Interviewer: The target is UPF0145 protein MJ1413 from Methanocaldococcus jannaschii: MGGMITTTTPYIEGKKIIKYLGFVHGVASVYVTVKYYEDVKDAYERALRESEDTALIRMVDNAKKLGANAIIGINSNYAMVGEKGDMIMVGIYGTAVVVEEDG

The starting nanobody, numbered sequentially, is: QVQLVESGGGMVQPGGSLRLSCAASGFPFNDYAMSWVRRAPGKGPEWVSFISSSGGVTVYADSVKGRFTISRDNAKNTLYLQMNSLKPEDTALYYCARGYRSGFEADHWGQGTQVTVSS

In silico complex, binder last:
């Protein structure tokens, strides 16, 4: 569907793992910018989503470079960083694998 | 309401170039990362390229790397895809989307713009 299967589980139903290619991750950070007309919570959620999207695509790109067609065991970590605590940093990681149809 | 309108497609010979545009309205374009996604005949959607909200991060599918360039003009609320050295395999309906994941959700695609590469 986008070429890379991603999951938080250690396996993909209907597929078997034929090769483990190792740890992969993607990292991103985004400043939280609150717009005049919006709720502060909305600004934080928007920044979080962009950080997650950017980190995810970076992890997927890194997995593709290893020859993976899937990433399993995906997890993420979040931190507020910067001197003012105004930056969201996201790290997403998983195990790059090659899978094929199970039967 | 969110609107994304793609344009600039057409028919070209192999080796040719096209520049796609995506006009955005109804949301704060400057705050969103954007993607190009394509759908070839008989195939599911394929992610093509991604650009961060500021334009500082770009990522490409291996199949287009070195040939396609994603860019954006935040003052004009417009996303671009410069496509060079086009191949028959690039024939597809091209869509723009907000972020990475929204390009695969069924209800977030407009009509797209058709690119056909043939002799």
């Amino acid at each position: 569907m986008g070429g890379m299967i991603t999951t938080t589980t250690p396996y993909i139903e209907g597929k078997k793992i034929i090769k483990y290619l190792g740890f992969v991750h993607g990292v991103a950070s985004v400043y939280v910018t609150v717009k005049y007309y919006e709720d502060v919570k909305d600004a934080y959620e928007r920044a979080l989503r962009e950080s997650e999207d950017t980190a995810l695509i970076r992890m997927v790109d890194n997995a593709k470079k290893l020859g993976a067609n899937a990433i399993i065991g995906i997890n993420s970590n979040y931190a507020m960083v910067g001197e003012k605590g105004d930056m969201i940093m996201v790290g997403i990681y998983g195990t790059a694998v090659v899978v094929e149809e199970d039967g | 309401q969110v609107q994304l309108v793609e344009s600039g497609g057409g028919m070209v010979q192999p080796g040719g170039s096209l520049r796609l545009s995506c006009a955005a309205s109804g949301f704060p374009f400057n705050d969103y990362a954007m993607s190009w996604v394509r759908r070839a005949p008989g195939k599911g959607p394929e992610w093509v390229s991604f650009i961060s909200s500021s334009g500082g991060v770009t990522v490409y599918a291996d199949s287009v790397k070195g040939r396609f360039t994603i860019s954006r003009d935040n003052a004009k609320n417009t996303l671009y895809l410069q496509m060079n050295s086009l191949k028959p395999e690039d024939t597809a309906l091209y869509y723009c989307a907000r972020g990475y994941r929204s390009g695969f959700e069924a209800d977030h695609w407009g009509q797209g713009t058709q690119v056909t590469v043939s002799s």

Designer: All structures and binding effects here are computed predictions, not laboratory measurements.

Interviewer: The first variant is G99→N, where the binder's CDR3 glycine grazes target D53. Is it a downgrade?

Designer: Yes, a predicted downgrade, so the start remains our reference. The variant has no reliable bound pose. There may be too little room here for a side chain.

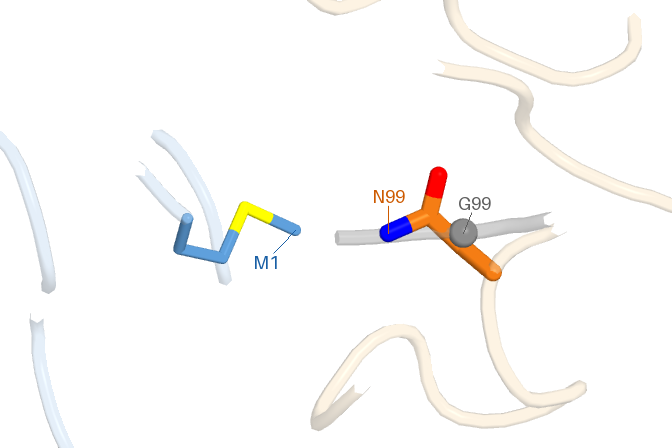
G99→N is shown with target M1, with the old residue gray, the new orange and the target blue. Throughout, dashed lines are the polar contacts of just the one model drawn; some don't hold up in repeat predictions, and the text doesn't count them.

Interviewer: Binder V59 rests on target I57, while binder Y100 lies against target D53, L56 and I57, with a backbone hydrogen bond to D53. Is V59→S with Y100→N beneficial?

Designer: No, it is predicted to be detrimental, and the binder's placement becomes uncertain. Small polar residues probably cover this hydrophobic stretch of helix poorly, though neither swap can be blamed alone.

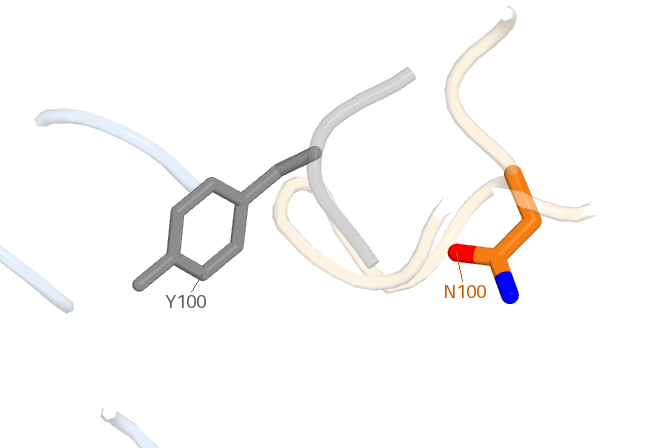
Y100→N is shown with the old binder laid onto the new pose.

Interviewer: In CDR1, N30 has no steady partner, and D31 forms salt bridges with target K35 and R46. What happens with N30→G and D31→E?

Designer: Predicted binding deteriorates, with no dependable pose. Glutamate keeps the charge, so its extra length or a loop loosened by glycine may be responsible.

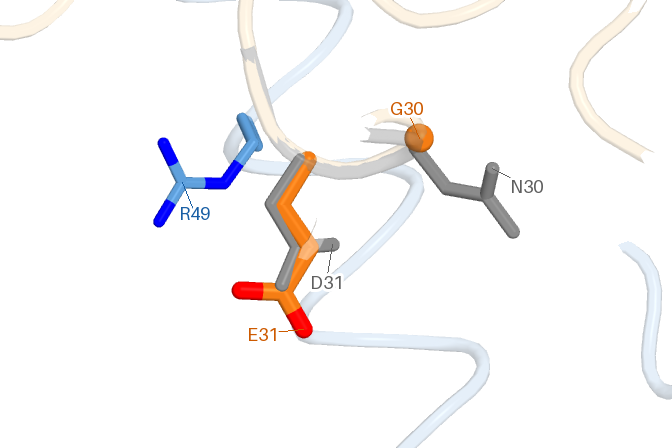
N30→G and D31→E are shown with target R49.

Interviewer: Neither N30 nor A106 of the binder touches the target consistently. Would N30→D with A106→Y gain or lose affinity?

Designer: It is expected to gain, and becomes the reference. D30 forms a salt bridge with K35 in a target loop, while Y106 finds no steady partner. The pose shifts: binder S54 hydrogen-bonds to target E50 and binder V57 meets target T54, while binder S53 and Y100 lose their backbone hydrogen bonds to the target. The new charge pair is a plausible cause, but the swaps come together.

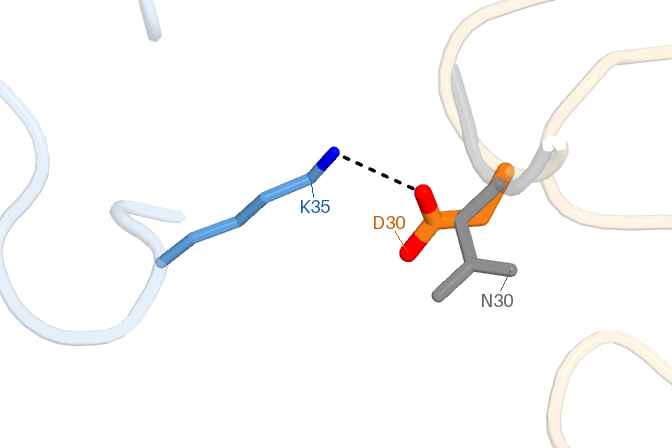
N30→D is shown with target K35.

Interviewer: Binder D30 now pairs with target K35, and binder A33 just brushes target D53. Does D30→Y with A33→K favour binding or disfavour it?

Designer: The prediction strongly disfavours it, and no convincing pose emerges. Tyrosine gives up the negative charge, and lysine may be too long for position 33 despite the acid nearby.

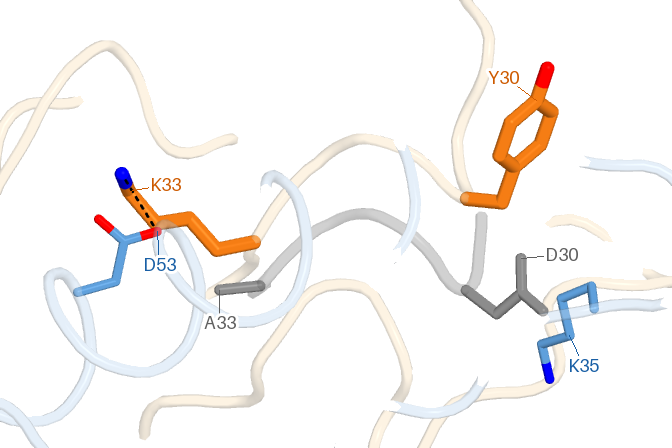
D30→Y and A33→K are shown with target K35 and D53.

Interviewer: D30→N replaces that same partner of target K35, and Y106→H replaces a ring with no steady contact. Is this variant a stronger binder?

Designer: No, it is modelled as far weaker, without a settled pose. Asparagine has a similar shape but no charge, which again suggests the salt bridge matters, although position 106 also changes.

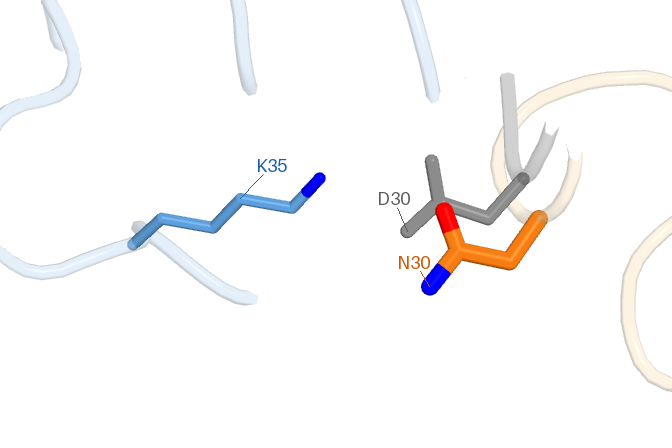
D30→N is shown with target K35.

Interviewer: Take D31→Q alone, replacing the binder acid that pairs with target K35 and R46. Should we consider it a downgrade?

Designer: Yes, a large predicted downgrade, with no trustworthy placement. Neutral glutamine cannot form those salt bridges and presumably offers nothing in exchange.

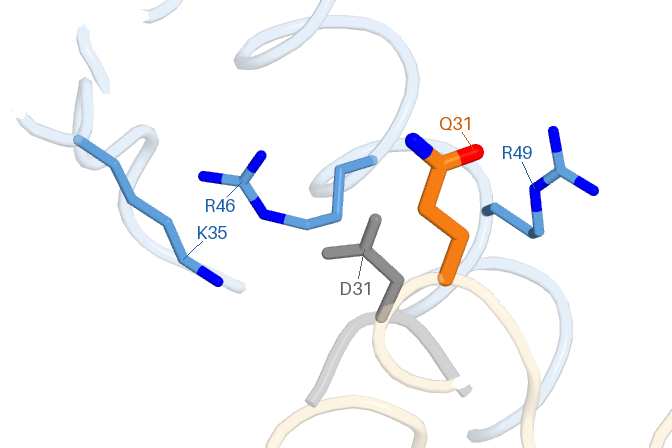
D31→Q is shown with target K35, R46 and R49.

Interviewer: D31→W replaces that acid too, while A33→G removes the methyl skimming target D53. Can the pair be regarded as beneficial?

Designer: No, it is inconsequential for predicted binding, so the reference stands. In a shifted pose, W31 lies against target D42 and E45 and makes a backbone hydrogen bond to target R49. Binder G33 and S102 gain backbone hydrogen bonds to target D53, as does binder R101 to R49. These contacts may offset the lost salt bridges.

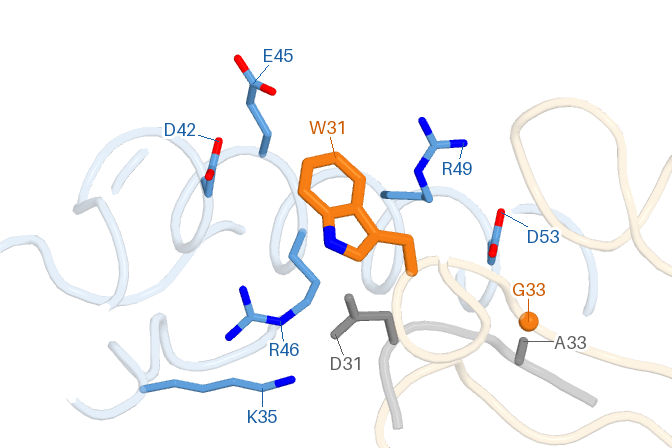
D31→W and A33→G are shown with target K35, D42, E45, R46, R49 and D53.

Interviewer: Binder A33 hardly reaches target D53, and V57 in CDR2 sits against target T54. What happens with A33→S and V57→D?

Designer: Predicted binding improves greatly, and both swaps enter the reference. S33 hydrogen-bonds to D53, while D57 keeps the T54 contact and adds a salt bridge to target R58. Binder D62 also pairs with target K65, though binder D31 stops resting on target R46. Both swaps seem to supply partners for charged helix residues, so either could drive the gain.

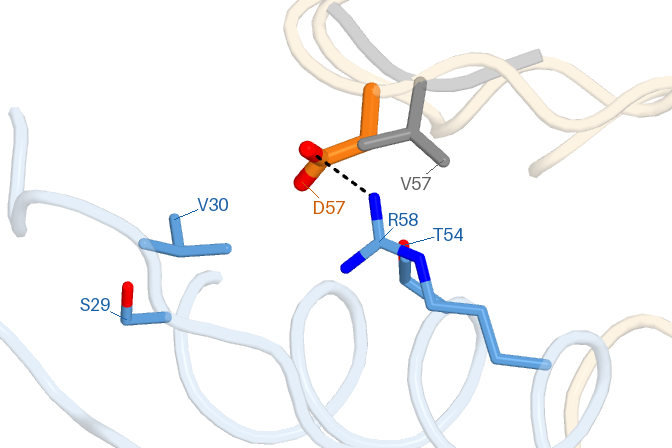
V57→D is shown with target S29, V30, T54 and R58.

Interviewer: F50 in CDR2 covers target D53, T54 and I57. Is F50→K likely to gain or lose affinity?

Designer: It is expected to lose a great deal, and the pose becomes unreliable. A flexible, charged lysine probably cannot replace the ring's broad nonpolar contact with the helix.

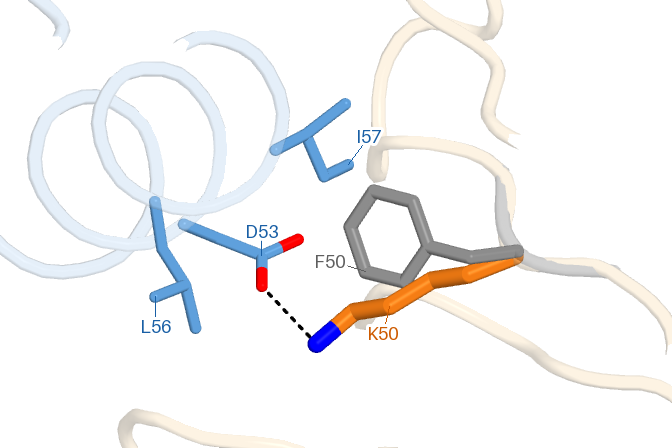
F50→K is shown with target D53, L56 and I57.

Interviewer: S102 in CDR3 leans on target L56. Does S102→W favour binding or disfavour it?

Designer: It favours binding in the prediction and joins the reference. Yet W102 only grazes target D53 and L56, so the contacts do not explain the gain.

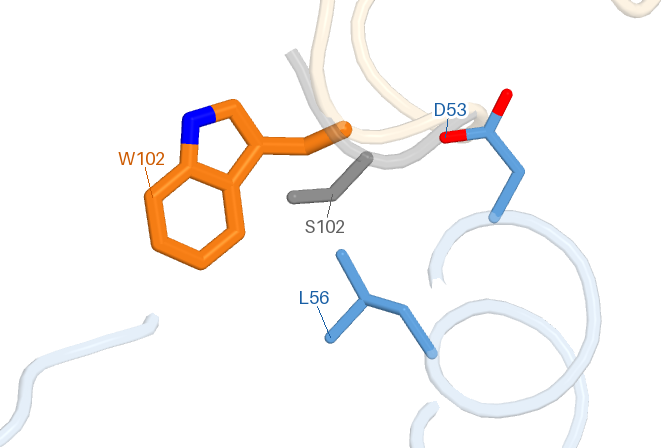
S102→W is shown with target D53 and L56.

Interviewer: Binder S52 touches and hydrogen-bonds to target E50, while W102 has just those glancing contacts. Does S52→G with W102→Y make a stronger binder?

Designer: No, a much weaker one by prediction. Y102 settles against target T6, L56 and V60, but the pose shifts. G52 scarcely reaches E50, binder S54 loses its hydrogen bonds to it, and binder D31 approaches the like-charged target E38. Losing the hold on E50 may be the cost, though neither swap is isolated.

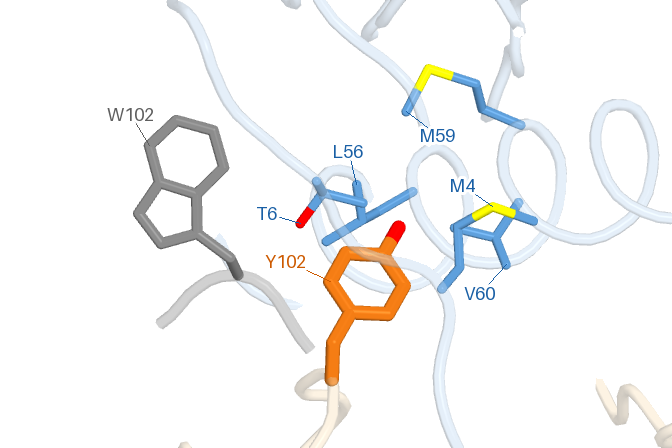
W102→Y is shown with target M4, T6, L56, M59 and V60.

Interviewer: Binder D57 touches target T54 and pairs with target R58. Is D57→I a downgrade from the reference?

Designer: Yes, a large computed downgrade. The isoleucine still touches T54, but the salt bridge is gone. The pose shifts, and binder D30 and D31 both lose their pairing with target K35. As valine also reaches T54 without pairing with R58, charge appears to be aspartate's advantage.

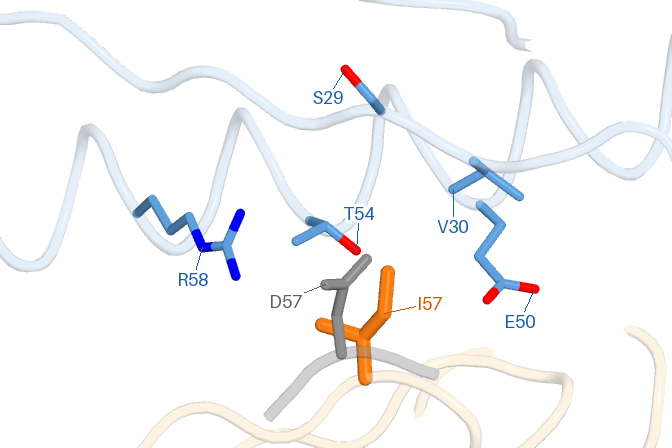
D57→I is shown with target S29, V30, E50, T54 and R58.

Interviewer: W102→A removes the binder ring that brushes target D53 and L56. Is that beneficial?

Designer: No, predicted binding is about level, and W102 stays. A102 rests on L56. The binder loses its D31 bridge to target K35 and its S33 bond to target D53, but its K65 no longer sits near the target's K65, which may compensate. A large ring seems unnecessary here.

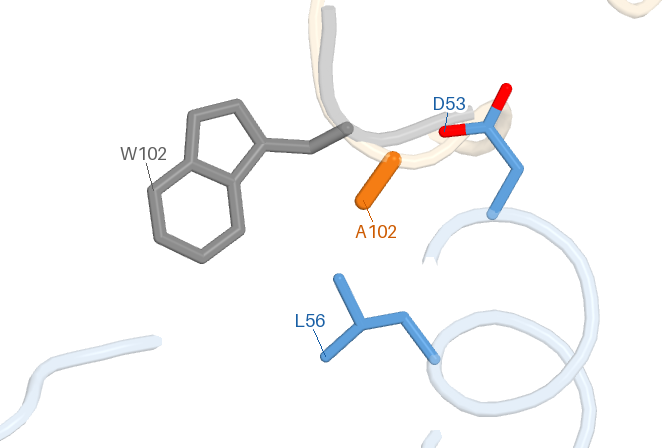
W102→A is shown with target D53 and L56.

Interviewer: Which variant ranks highest overall?

Designer: The one carrying N30→D, A33→S, V57→D, S102→W and A106→Y. It is predicted to bind far better than the start, with moderate confidence in its interface: QVQLVESGGGMVQPGGSLRLSCAASGFPFDDYSMSWVRRAPGKGPEWVSFISSSGGDTVYADSVKGRFTISRDNAKNTLYLQMNSLKPEDTALYYCARGYRWGFEYDHWGQGTQVTVSS

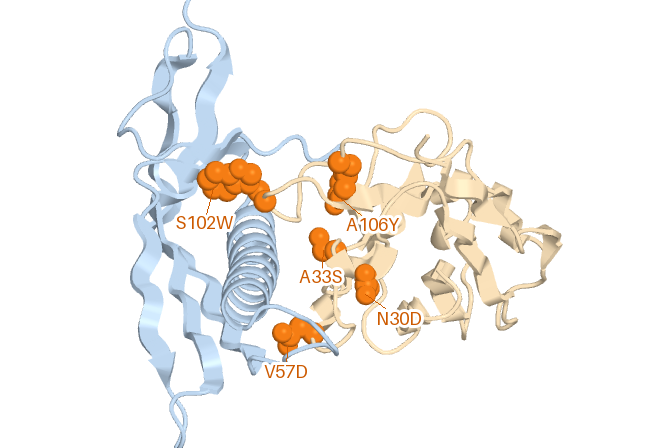
The whole final complex is shown with the target pale blue, the binder pale orange and side chains that differ from the start as orange spheres.

Interviewer: What does this target want from a binder?

Designer: The predictions favour a nonpolar centre flanked by acids. Binder W47, F50 and V59 cover target I57. Around them, binder aspartates at 30 and 31 face target K35, one at 57 faces target R58, and one at 62 faces target K65. Small hydrogen-bond donors suit the target's acids, with binder S33 at target D53 and binder S52 and S54 at target E50.

Single swaps argue for avoiding lysine at binder position 50, isoleucine at 57, glutamine at 31 and asparagine at 99. Making 59 and 100 small and polar together is also disfavoured. There is more latitude at 102, where tryptophan and alanine fare alike, and at 31, where tryptophan is tolerated alongside glycine at 33.